Designing a nanobody against a Crp/Fnr family regulator

The site on this Crp/Fnr family transcriptional regulator from Burkholderiales posed a problem of mixed chemistry. Its helices, strands and loops placed nonpolar side chains among acidic and basic ones, so a nanobody had to cover greasy surface without burying charges that lacked a partner. All structures here were computed, and every effect on binding was a prediction from the modelled interface, with nothing measured.

The target sequence was: MPNRIIDDIDKVALLKQSWLEGYPDQVVEDAAACASLRAVEDGTLLHARGAEADGFYTIARGAVRFTRTTADGHATTIAVLDAPSCFGEISLFDGLPRSHDGHASGPTVLLFHAKTDFQRLLARHPAIYECFAKMLCLRLRTTFDLVEEAATAPLPQRLARRMLELAHIAPSAMNVATLARGREVPLTQEELGHLLGKSRQSIAKLLRQWEQNGLVKTKYGRVSIRQPQSLGRIAYPERTTVQRKAAPSMSHDTRDDKDSP

The starting nanobody was: QLQLVESGGGLVQAGGSLRLSCTASGRAYVMGWFRQGPGKEREFVARIWANGSTTYYADSVKGRFTISRDNAKNTLYLQMNSLKSEDTAVYYCAARDPGGILNLFRYSSWGKGTRVTVSS

Predicted structure:
Amino acid sequence: MPNRIIDDIDKVALLKQSWLEGYPDQVVEDAAACASLRAVEDGTLLHARGAEADGFYTIARGAVRFTRTTADGHATTIAVLDAPSCFGEISLFDGLPRSHDGHASGPTVLLFHAKTDFQRLLARHPAIYECFAKMLCLRLRTTFDLVEEAATAPLPQRLARRMLELAHIAPSAMNVATLARGREVPLTQEELGHLLGKSRQSIAKLLRQWEQNGLVKTKYGRVSIRQPQSLGRIAYPERTTVQRKAAPSMSHDTRDDKDSP
Amino acid sequence: QLQLVESGGGLVQAGGSLRLSCTASGRAYVMGWFRQGPGKEREFVARIWANGSTTYYADSVKGRFTISRDNAKNTLYLQMNSLKSEDTAVYYCAARDPGGILNLFRYSSWGKGTRVTVSS
């Protein structure tokens, strides 16, 4: 029942895990008081490209997939955001229409600030603008990295990176060998292809190779990560190999990782 | 992706002070401290941005704790003063790496933690 799902959501806790982390309790309470929770089903359209901004969204559960339709009618995935991410601020700040279509990916619960309430909240608490400025800087730098990756990185690295991000392999308690539930990638192989600009067949071929080596498991067009440290080495190969390994391949995982160094 | 190693935890009497350190294997735009007390969920303590001066604190530690960083050494610090028994927890260093477009608020790198025990 949608109401029971919403009743389990603590708006203050969500905002403290999201864009108001570290803000005074009064700011978080004011933000929670002017927002409403919405439960939506898989596939629900939340943003339409070209539409006027209706408000600001914070994801409490589930995910939102952003796409653009190409001239030949195919949808290309631009981003997938999950809890506790937020979206919709750009059009509220610059006044321009929504830039992408956004659909719920699976059952999703959203915290919604209507446009006027969001604007009033920021007028009352101007310090929130610093949060969005910093957030936008981070998004911009991430975009630069993704452009470079698309131009320079081979498919195995790109696929591994996206899978680890989507499956939330980052540890919650200091141990990178984190359990289970976050290891299923919430996109199909076809959707991963769209995200990477590659055919489903190219994705499936690579995943089959990884499955043969025990790194992943595929089922019904989905994929789960079995060896996140090994996949991490594919995603972020060590860069300070002072000599060619006399042996064959990069098989060790010394994560903890890692890198640069 | 980043390796984070905490140090400086220990046993201290209420009212005392401790300084925690966290050495990182590389640069991060946002670093922070979290803590997890016995039987509790992990909670935010403090966050600092790469400029070294933009800081945020949980209300429960404001005025008592100071977060700082030394970018030349890739080291994060937490100076904890006027410690209370409620501050007893494992303290974790964490960093936000710019990863794909999914991870705006997610700390992607975590240390193993260092235990702080405040005795009354």
């Amino acid at each position: 029942m949608p109401n029971r799902i919403i009743d389990d959501i603590d708006k203050v806790a969500l905002l403290k895990q999201s864009w108001l982390e570290g803000y005074p309790d009064q700011v978080v309470e004011d933000a929670a008081a002017c927002a409403s929770l919405r439960a939506v089903e898989d596939g629900t359209l939340l943003h339409a490209r070209g539409a006027e901004a209706d408000g600001f969204y914070t994801i409490a559960r589930g995910a939102v997939r952003f796409t653009r339709t190409t001239a030949d009618g195919h949808a290309t995935t631009i981003a997938v955001l999950d809890a506790p991410s937020c979206f919709g601020e750009i059009s509220l700040f610059d006044g321009l229409p929504r830039s992408h279509d956004g659909h719920a990916s699976g059952p999703t619960v959203l915290l919604f600030h209507a446009k006027t309430d969001f604007q009033r909240l920021l007028a009352r608490h101007p310090a929130i603008y610093e949060c969005f400025a910093k957030m936008l800087c981070l998004r911009l730098r991430t975009t630069f990295d993704l452009v470079e990756e698309a131009a320079t990185a081979p498919l195995p690295q790109r696929l591994a990176r996206r899978m680890l991000e989507l499956a939330h392999i980052a540890p919650s308690a200091m141990n990178v060998a984190t359990l289970a539930r976050g290891r299923e990638v919430p996109l199909t192989q076809e959707e991963l292809g769209h995200l990477l600009g590659k055919s489903r067949q190219s994705i499936a071929k690579l995943l089959r190779q990884w499955e043969q080596n025990g790194l992943v498991k595929t089922k019904y067009g989905r994929v789960s990560i079995r060896q996140p440290q090994s996949l991490g080495r594919i995603a972020y190969p060590e860069r300070t190999t002072v000599q060619r390994k006399a042996a064959p391949s990069m098989s060790h995982d010394t994560r903890d990782d890692k890198d640069s160094p | 992706q980043l390796q984070l190693v905490e140090s400086g935890g220990g046993l201290v009497q209420a009212g005392g002070s401790l300084r925690l350190s966290c050495t990182a294997s590389g640069r991060a735009y946002v670093m922070g401290w979290f803590r997890q007390g016995p039987g509790k969920e992990r909670e935010f303590v403090a966050r600092i941005w790469a400029n070294g001066s933009t800081t945020y604190y949980a209300d429960s530690v404001k005025g008592r704790f100071t977060i700082s960083r030394d970018n030349a050494k890739n080291t994060l610090y937490l100076q904890m003063n006027s410690l209370k028994s409620e501050d007893t927890a494992v303290y974790y260093c964490a960093a936000r790496d710019p990863g794909g477009i999914l991870n705006l608020f997610r700390y992607s790198s975590w240390g193993k933690g260092t235990r702080v025990t405040v005795s009354s």

Numbering runs sequentially along each chain and follows no antibody scheme. Target residues are labelled as such, and all others belong to the nanobody. Each round began from the baseline, meaning the best design up to that point.

In round 1, once I101->L/N103->S was introduced into CDR3, the nanobody became a weaker predicted binder. I101 had rested on target A79, in a strand, while N103 had no steady partner. The variant could not be placed reliably on the target, so its contacts offered no explanation, and the edits were dropped.

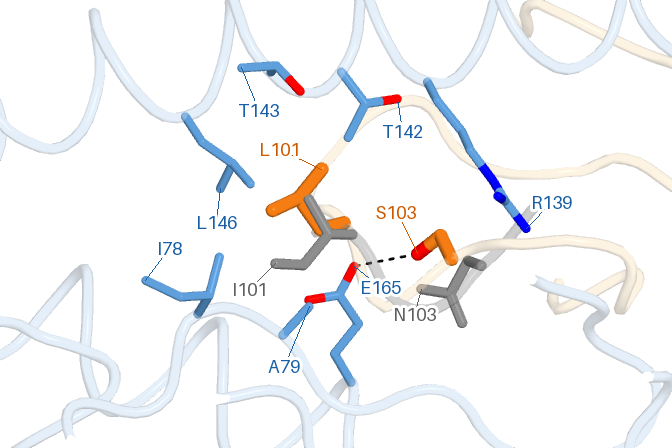
I101->L/N103->S near target A79, T142 and E165, with old side chains in gray, new ones in orange and target residues in blue. In every panel, a dashed line is a polar contact in that particular model; the text follows the consensus of the predictions, so the two can differ.

Round 2 tried W49->F/T54->G/I101->L, which tended to leave predicted binding alone. In CDR2, the smaller ring of F49 still lay against target K134, and glycine removed only a glancing touch on target E130 and K134. The pose shifted, and L101 traded target A79 for target V80, E165, L166 and L195, forming a backbone hydrogen bond with the valine. Y29 and F44 lost contacts, which may have offset this. The baseline stood.

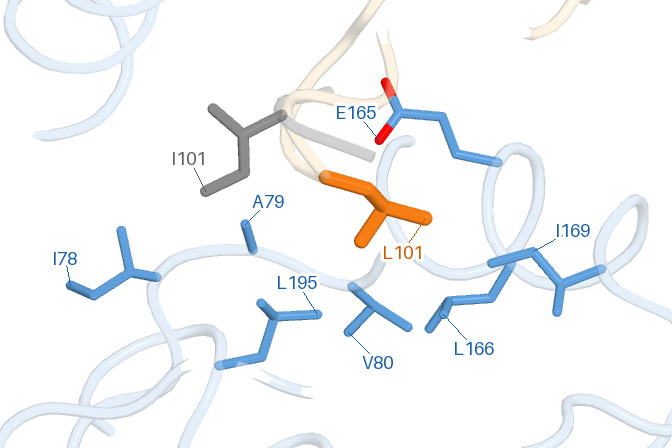
I101->L among target A79, V80, E165, L166 and L195.

Introduced in round 3, Y29->W/R47->K/I101->L was a predicted improvement for binding. In CDR1, W29 kept the tyrosine's contact with target L138 but not with target R141. At the edge of CDR2, K47 preserved the arginine's salt bridge to target E21 and its hydrogen bond to that residue's backbone. L101 left target A79 and only grazed target T142, L146 and E165. In the altered pose, Y56 gained a hydrogen bond to target E130 and D59 met target P24, so the benefit may have been indirect. No edit could be credited alone, and all three entered the baseline.

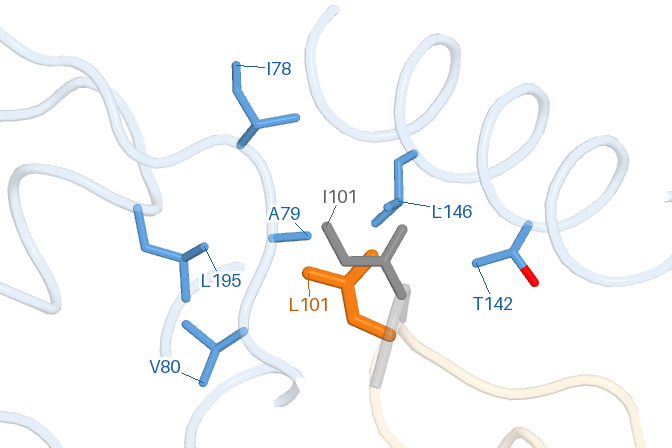
I101->L beside target A79, T142 and L146.

Round 4's variant, K47->R/Y56->F, showed a large loss in predicted affinity. K47 had paired with target E21, while Y56, on the far side of CDR2, had covered target G22 and Y23 and hydrogen bonded to target E130. Phenylalanine lacks the hydroxyl for that bond, but no dependable pose emerged to show what had happened. Neither edit was kept.

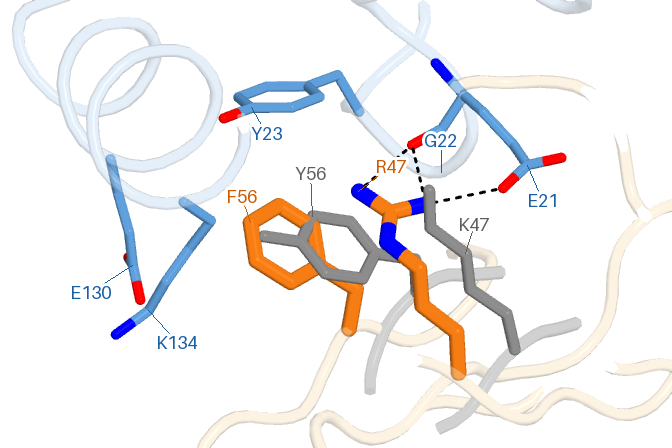
K47->R/Y56->F near target E21, G22, Y23 and E130.

When L104->N/F105->N was made in round 5, the nanobody was expected to bind worse. These CDR3 residues had covered a largely nonpolar patch, L104 on target M135 and L138, and F105 on target S18, W19, S85, C86 and M135. In a shifted pose, N104 hydrogen bonded to target D82 and N105 to the backbone of target S18. Those bonds probably could not repay the loss of buried hydrophobic surface, and the baseline stayed.

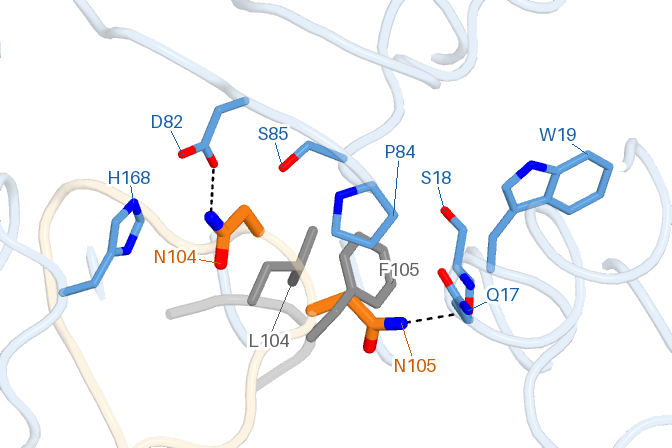
L104->N/F105->N with target S18, W19, D82 and S85.

Once K47->E/Y56->Q went in for round 6, the nanobody became a far weaker predicted binder, and the pair was discarded. Glutamate reversed the charge that had paired with target E21, and glutamine removed the ring lying over target G22 and Y23. Repulsion and lost packing were plausible causes, though the variant's placement was too uncertain to confirm either.

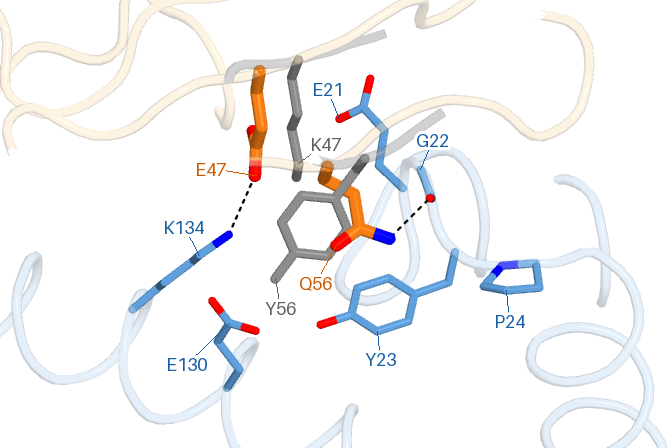
K47->E/Y56->Q beside target E21, G22, Y23 and E130.

Round 7 brought K47->R/G99->R/L104->P, which worsened predicted binding sharply. R47 kept the lysine's bonds to target E21, and P104 sat on target M135 and L138 as leucine had. In CDR3, G99 had brushed target T142 and E165, and R99 brushed target D145 and E165. The pose moved, adding hydrogen bonds at P98 and R106 and parting D59 from target P24. These contacts did not explain so large a drop, and the variant was set aside.

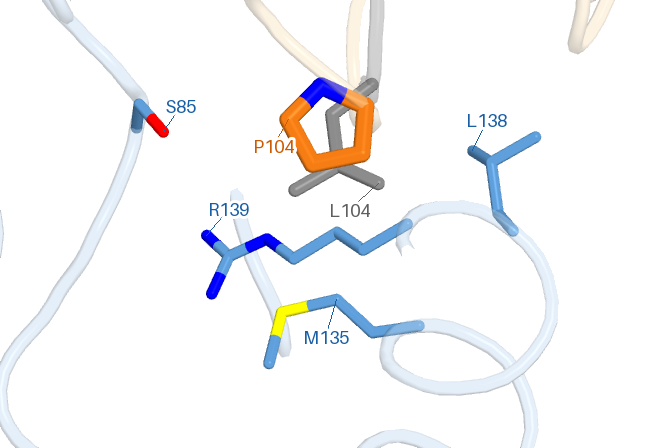
L104->P among target S85, M135, L138 and R139.

Introduced in round 8, Y56->F/P98->R was a neutral change for predicted binding. F56 stayed on target G22 and Y23 but lost the bond to target E130. In CDR3, R98 formed a salt bridge with target D145, where proline had made no lasting contact. The effects may have cancelled, or both may have been small. The baseline was unchanged, but tolerance of F56 here cast some suspicion on K47->R in round 4.

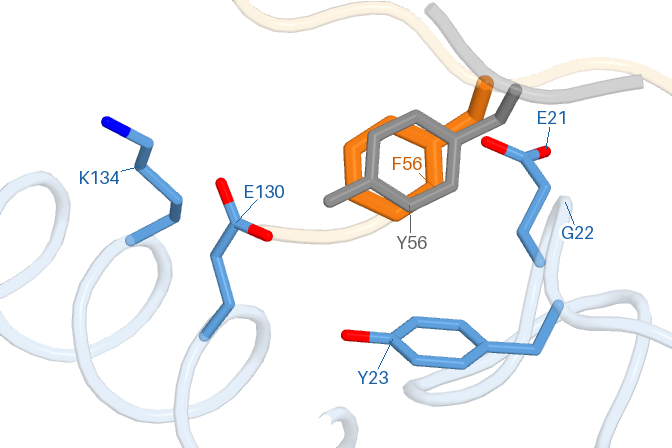
Y56->F near target G22, Y23 and E130.

Variant T54->S/G99->R, assessed in round 9, gave a gain in predicted affinity. Threonine had only skimmed target E130 and K134, whereas serine, in an adjusted pose, hydrogen bonded to both of these helix residues. Losing the methyl group may have let the hydroxyl approach more closely. R99, like the glycine before it, made only faint contacts, though its charge may have suited nearby target D145 and E165. Both edits were carried forward, their shares unresolved.

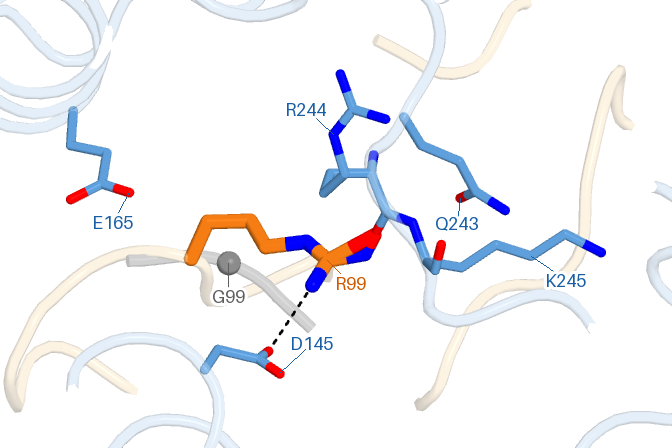
G99->R with target D145 and E165.

With K47->N/S109->Y made in round 10, the nanobody was expected to bind much worse. N47 still hydrogen bonded to target E21, but the salt bridge and the bond to its backbone were gone, and the pose changed. Position 109, at the end of CDR3, had no stable contact before or after, so the lost positive charge was the likelier cause. The baseline held.

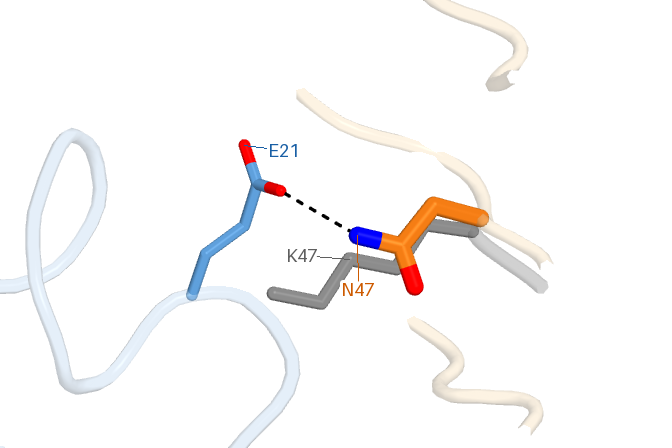
K47->N beside target E21.

Once W49->F/L104->P was introduced in round 11, the nanobody became a tighter predicted binder. F49 retained target K134 but gave up the tryptophan's contact with target L138. L104 had also leaned on target L138, while P104 lightly touched target S85, M135, L138 and R139. The thinner contacts did not explain the gain, although proline may have stiffened CDR3 in a shape suited to the shifted pose. Each edit had appeared earlier in a rejected combination, and together they now joined the baseline.

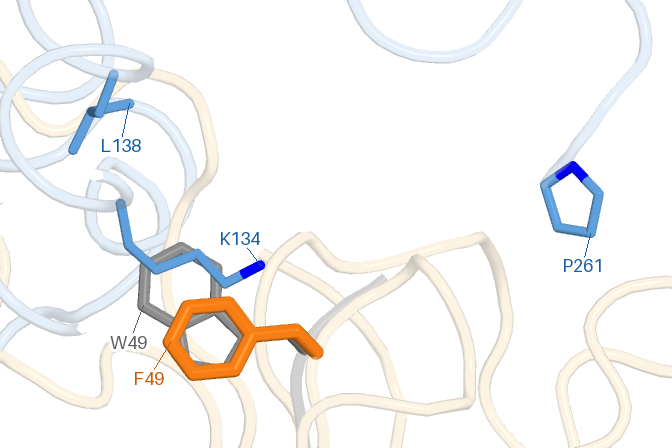
W49->F near target K134 and L138.

Round 12 tested S54->F/L102->R/Y107->F, which greatly worsened predicted binding. F54 lay against target E130 and K134 without serine's hydrogen bonds, and F107, in CDR3, lost the tyrosine's bond to target E21. L102 had rested on target V80 and L81, with a backbone bond to target S85. In a new pose, R102 gained a salt bridge to target D82 and hydrogen bonds to target D82, L166 and H168. These apparently failed to make up for what was lost, and nothing was retained.

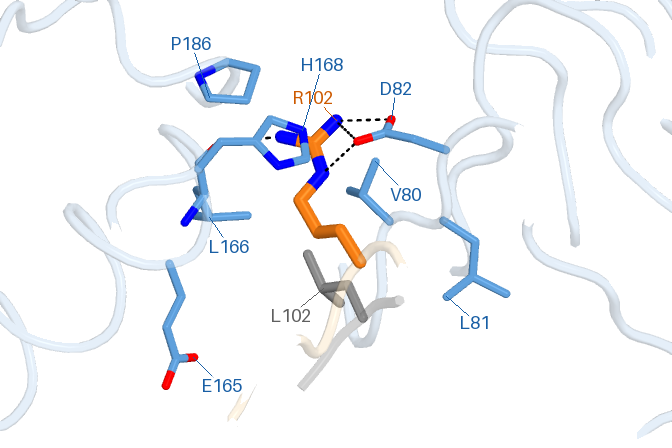
L102->R among target V80, D82, L166 and H168.

Introduced in round 13, F49->W/S54->K/L102->Y was a major setback for predicted binding. W49 met target K134 as phenylalanine had. K54 exchanged serine's hydrogen bonds for a salt bridge to target E130, but also put a positive charge beside target K134. Y102 left the leucine's site for target A79, E165 and L166, and the displaced pose cost Y56 and N103 their hydrogen bonds. The added bulk may have disturbed the fit, and the baseline was kept.

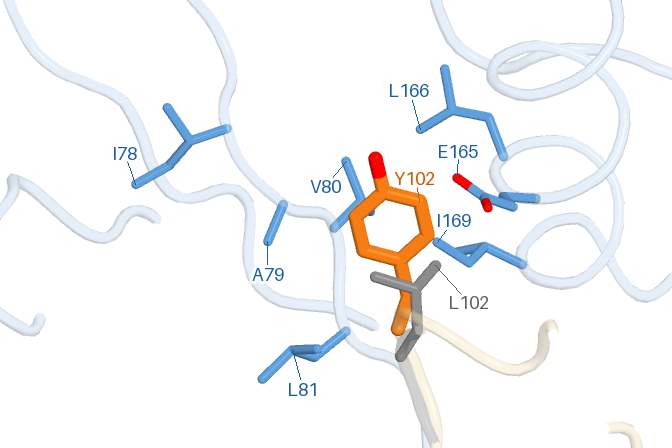
L102->Y with target A79, V80, L81, E165 and L166.

Round 14 examined W29->Y/L102->F, which left predicted binding about the same. Y29 held target L138 but lost target K134, and F102 moved from target V80 and L81 to target A79 and E165. As the pose adjusted, L101 reached target L146 and S54 lost its bond to target E130. Position 102 thus seemed able to take a ring, but the edits were not adopted.

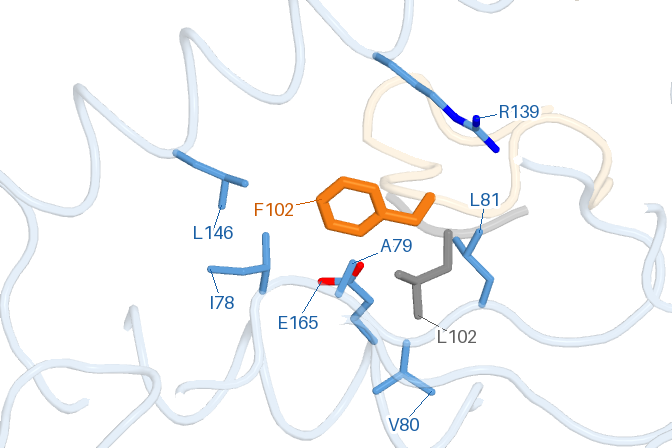
L102->F near target A79, V80, L81 and E165.

Variant P98->G/Y107->R, in round 15, showed a loss in predicted affinity. Position 98 grazed target L138 with either residue. Y107 had lain against target E21 and hydrogen bonded to it, whereas R107 found no steady partner in the shifted pose, despite its complementary charge. The tyrosine's shape may have mattered more than charge, or glycine may have loosened the loop. The baseline remained.

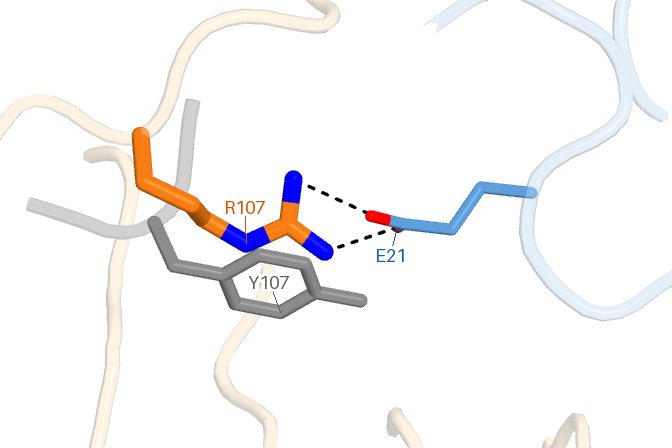
Y107->R beside target E21.

When K47->R/P104->L/F105->D was made in round 16, the nanobody was expected to bind far worse. Two edits restored starting residues, one opposite target E21 and one near target M135 and L138. The third put a carboxylate where F105 had fitted against target S18, W19, S85 and C86. Burying that charge would probably be costly, but without a trustworthy pose the blame could not be assigned. The edits were dropped.

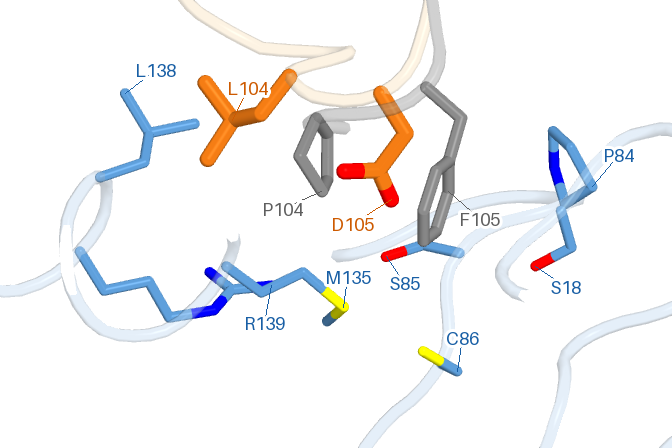
P104->L/F105->D laid onto the baseline's pose, near target S18, S85, C86 and M135.

Once W29->L/N103->S/F105->N was introduced in round 17, the nanobody became a weaker predicted binder. L29 kept target L138 but lost target K134, and position 103 switched its hydrogen bond from the backbone of target A83 to target S85. N105 only skirted the patch that phenylalanine had filled. The pose shifted and L101 and P104 gained contacts, which seemingly did not compensate for the missing rings. The baseline stood.

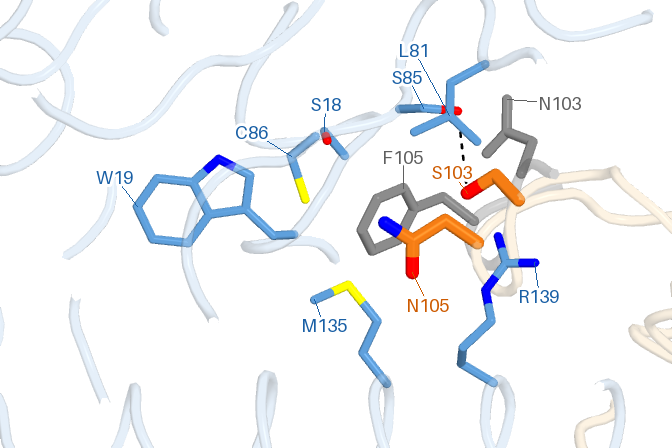
N103->S/F105->N among target S18, W19, S85 and C86.

The best design overall was the baseline set in round 11: QLQLVESGGGLVQAGGSLRLSCTASGRAWVMGWFRQGPGKEREFVAKIFANGSSTYYADSVKGRFTISRDNAKNTLYLQMNSLKSEDTAVYYCAARDPRGLLNPFRYSSWGKGTRVTVSS

It carried Y29->W/R47->K/W49->F/T54->S/G99->R/I101->L/L104->P, had a confidently modelled interface, and was predicted to bind far better than the starting nanobody.

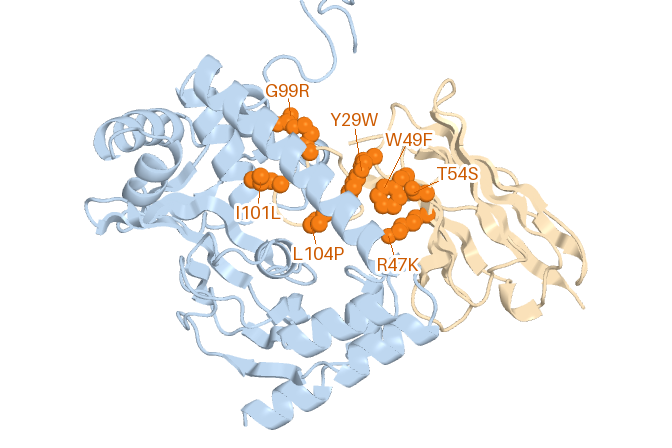
The whole final complex, with the target in pale blue, the nanobody in pale orange and side chains that differ from the start as orange spheres.

The predictions favored a binder that surrounded target E21, with salt bridges from K47 and R96 and a hydrogen bond from Y107, and that set the ring of F105 against target S18, W19, S85 and C86. They also favored a small hydroxyl at 54 for target E130 and K134, an aromatic at 56 over target G22 and Y23, an aromatic at 29 on target L138, and a nonpolar residue at 102 beside the target's strand. F49 and P104 were favored as a pair. Because edits came in groups, the preference at any single position remained an inference. The changes to avoid were replacing K47 (even with arginine) or Y107, putting a polar or charged residue at 105, and putting a bulky one at 54. New hydrogen bonds or salt bridges elsewhere did not rescue predicted binding when those positions were disturbed.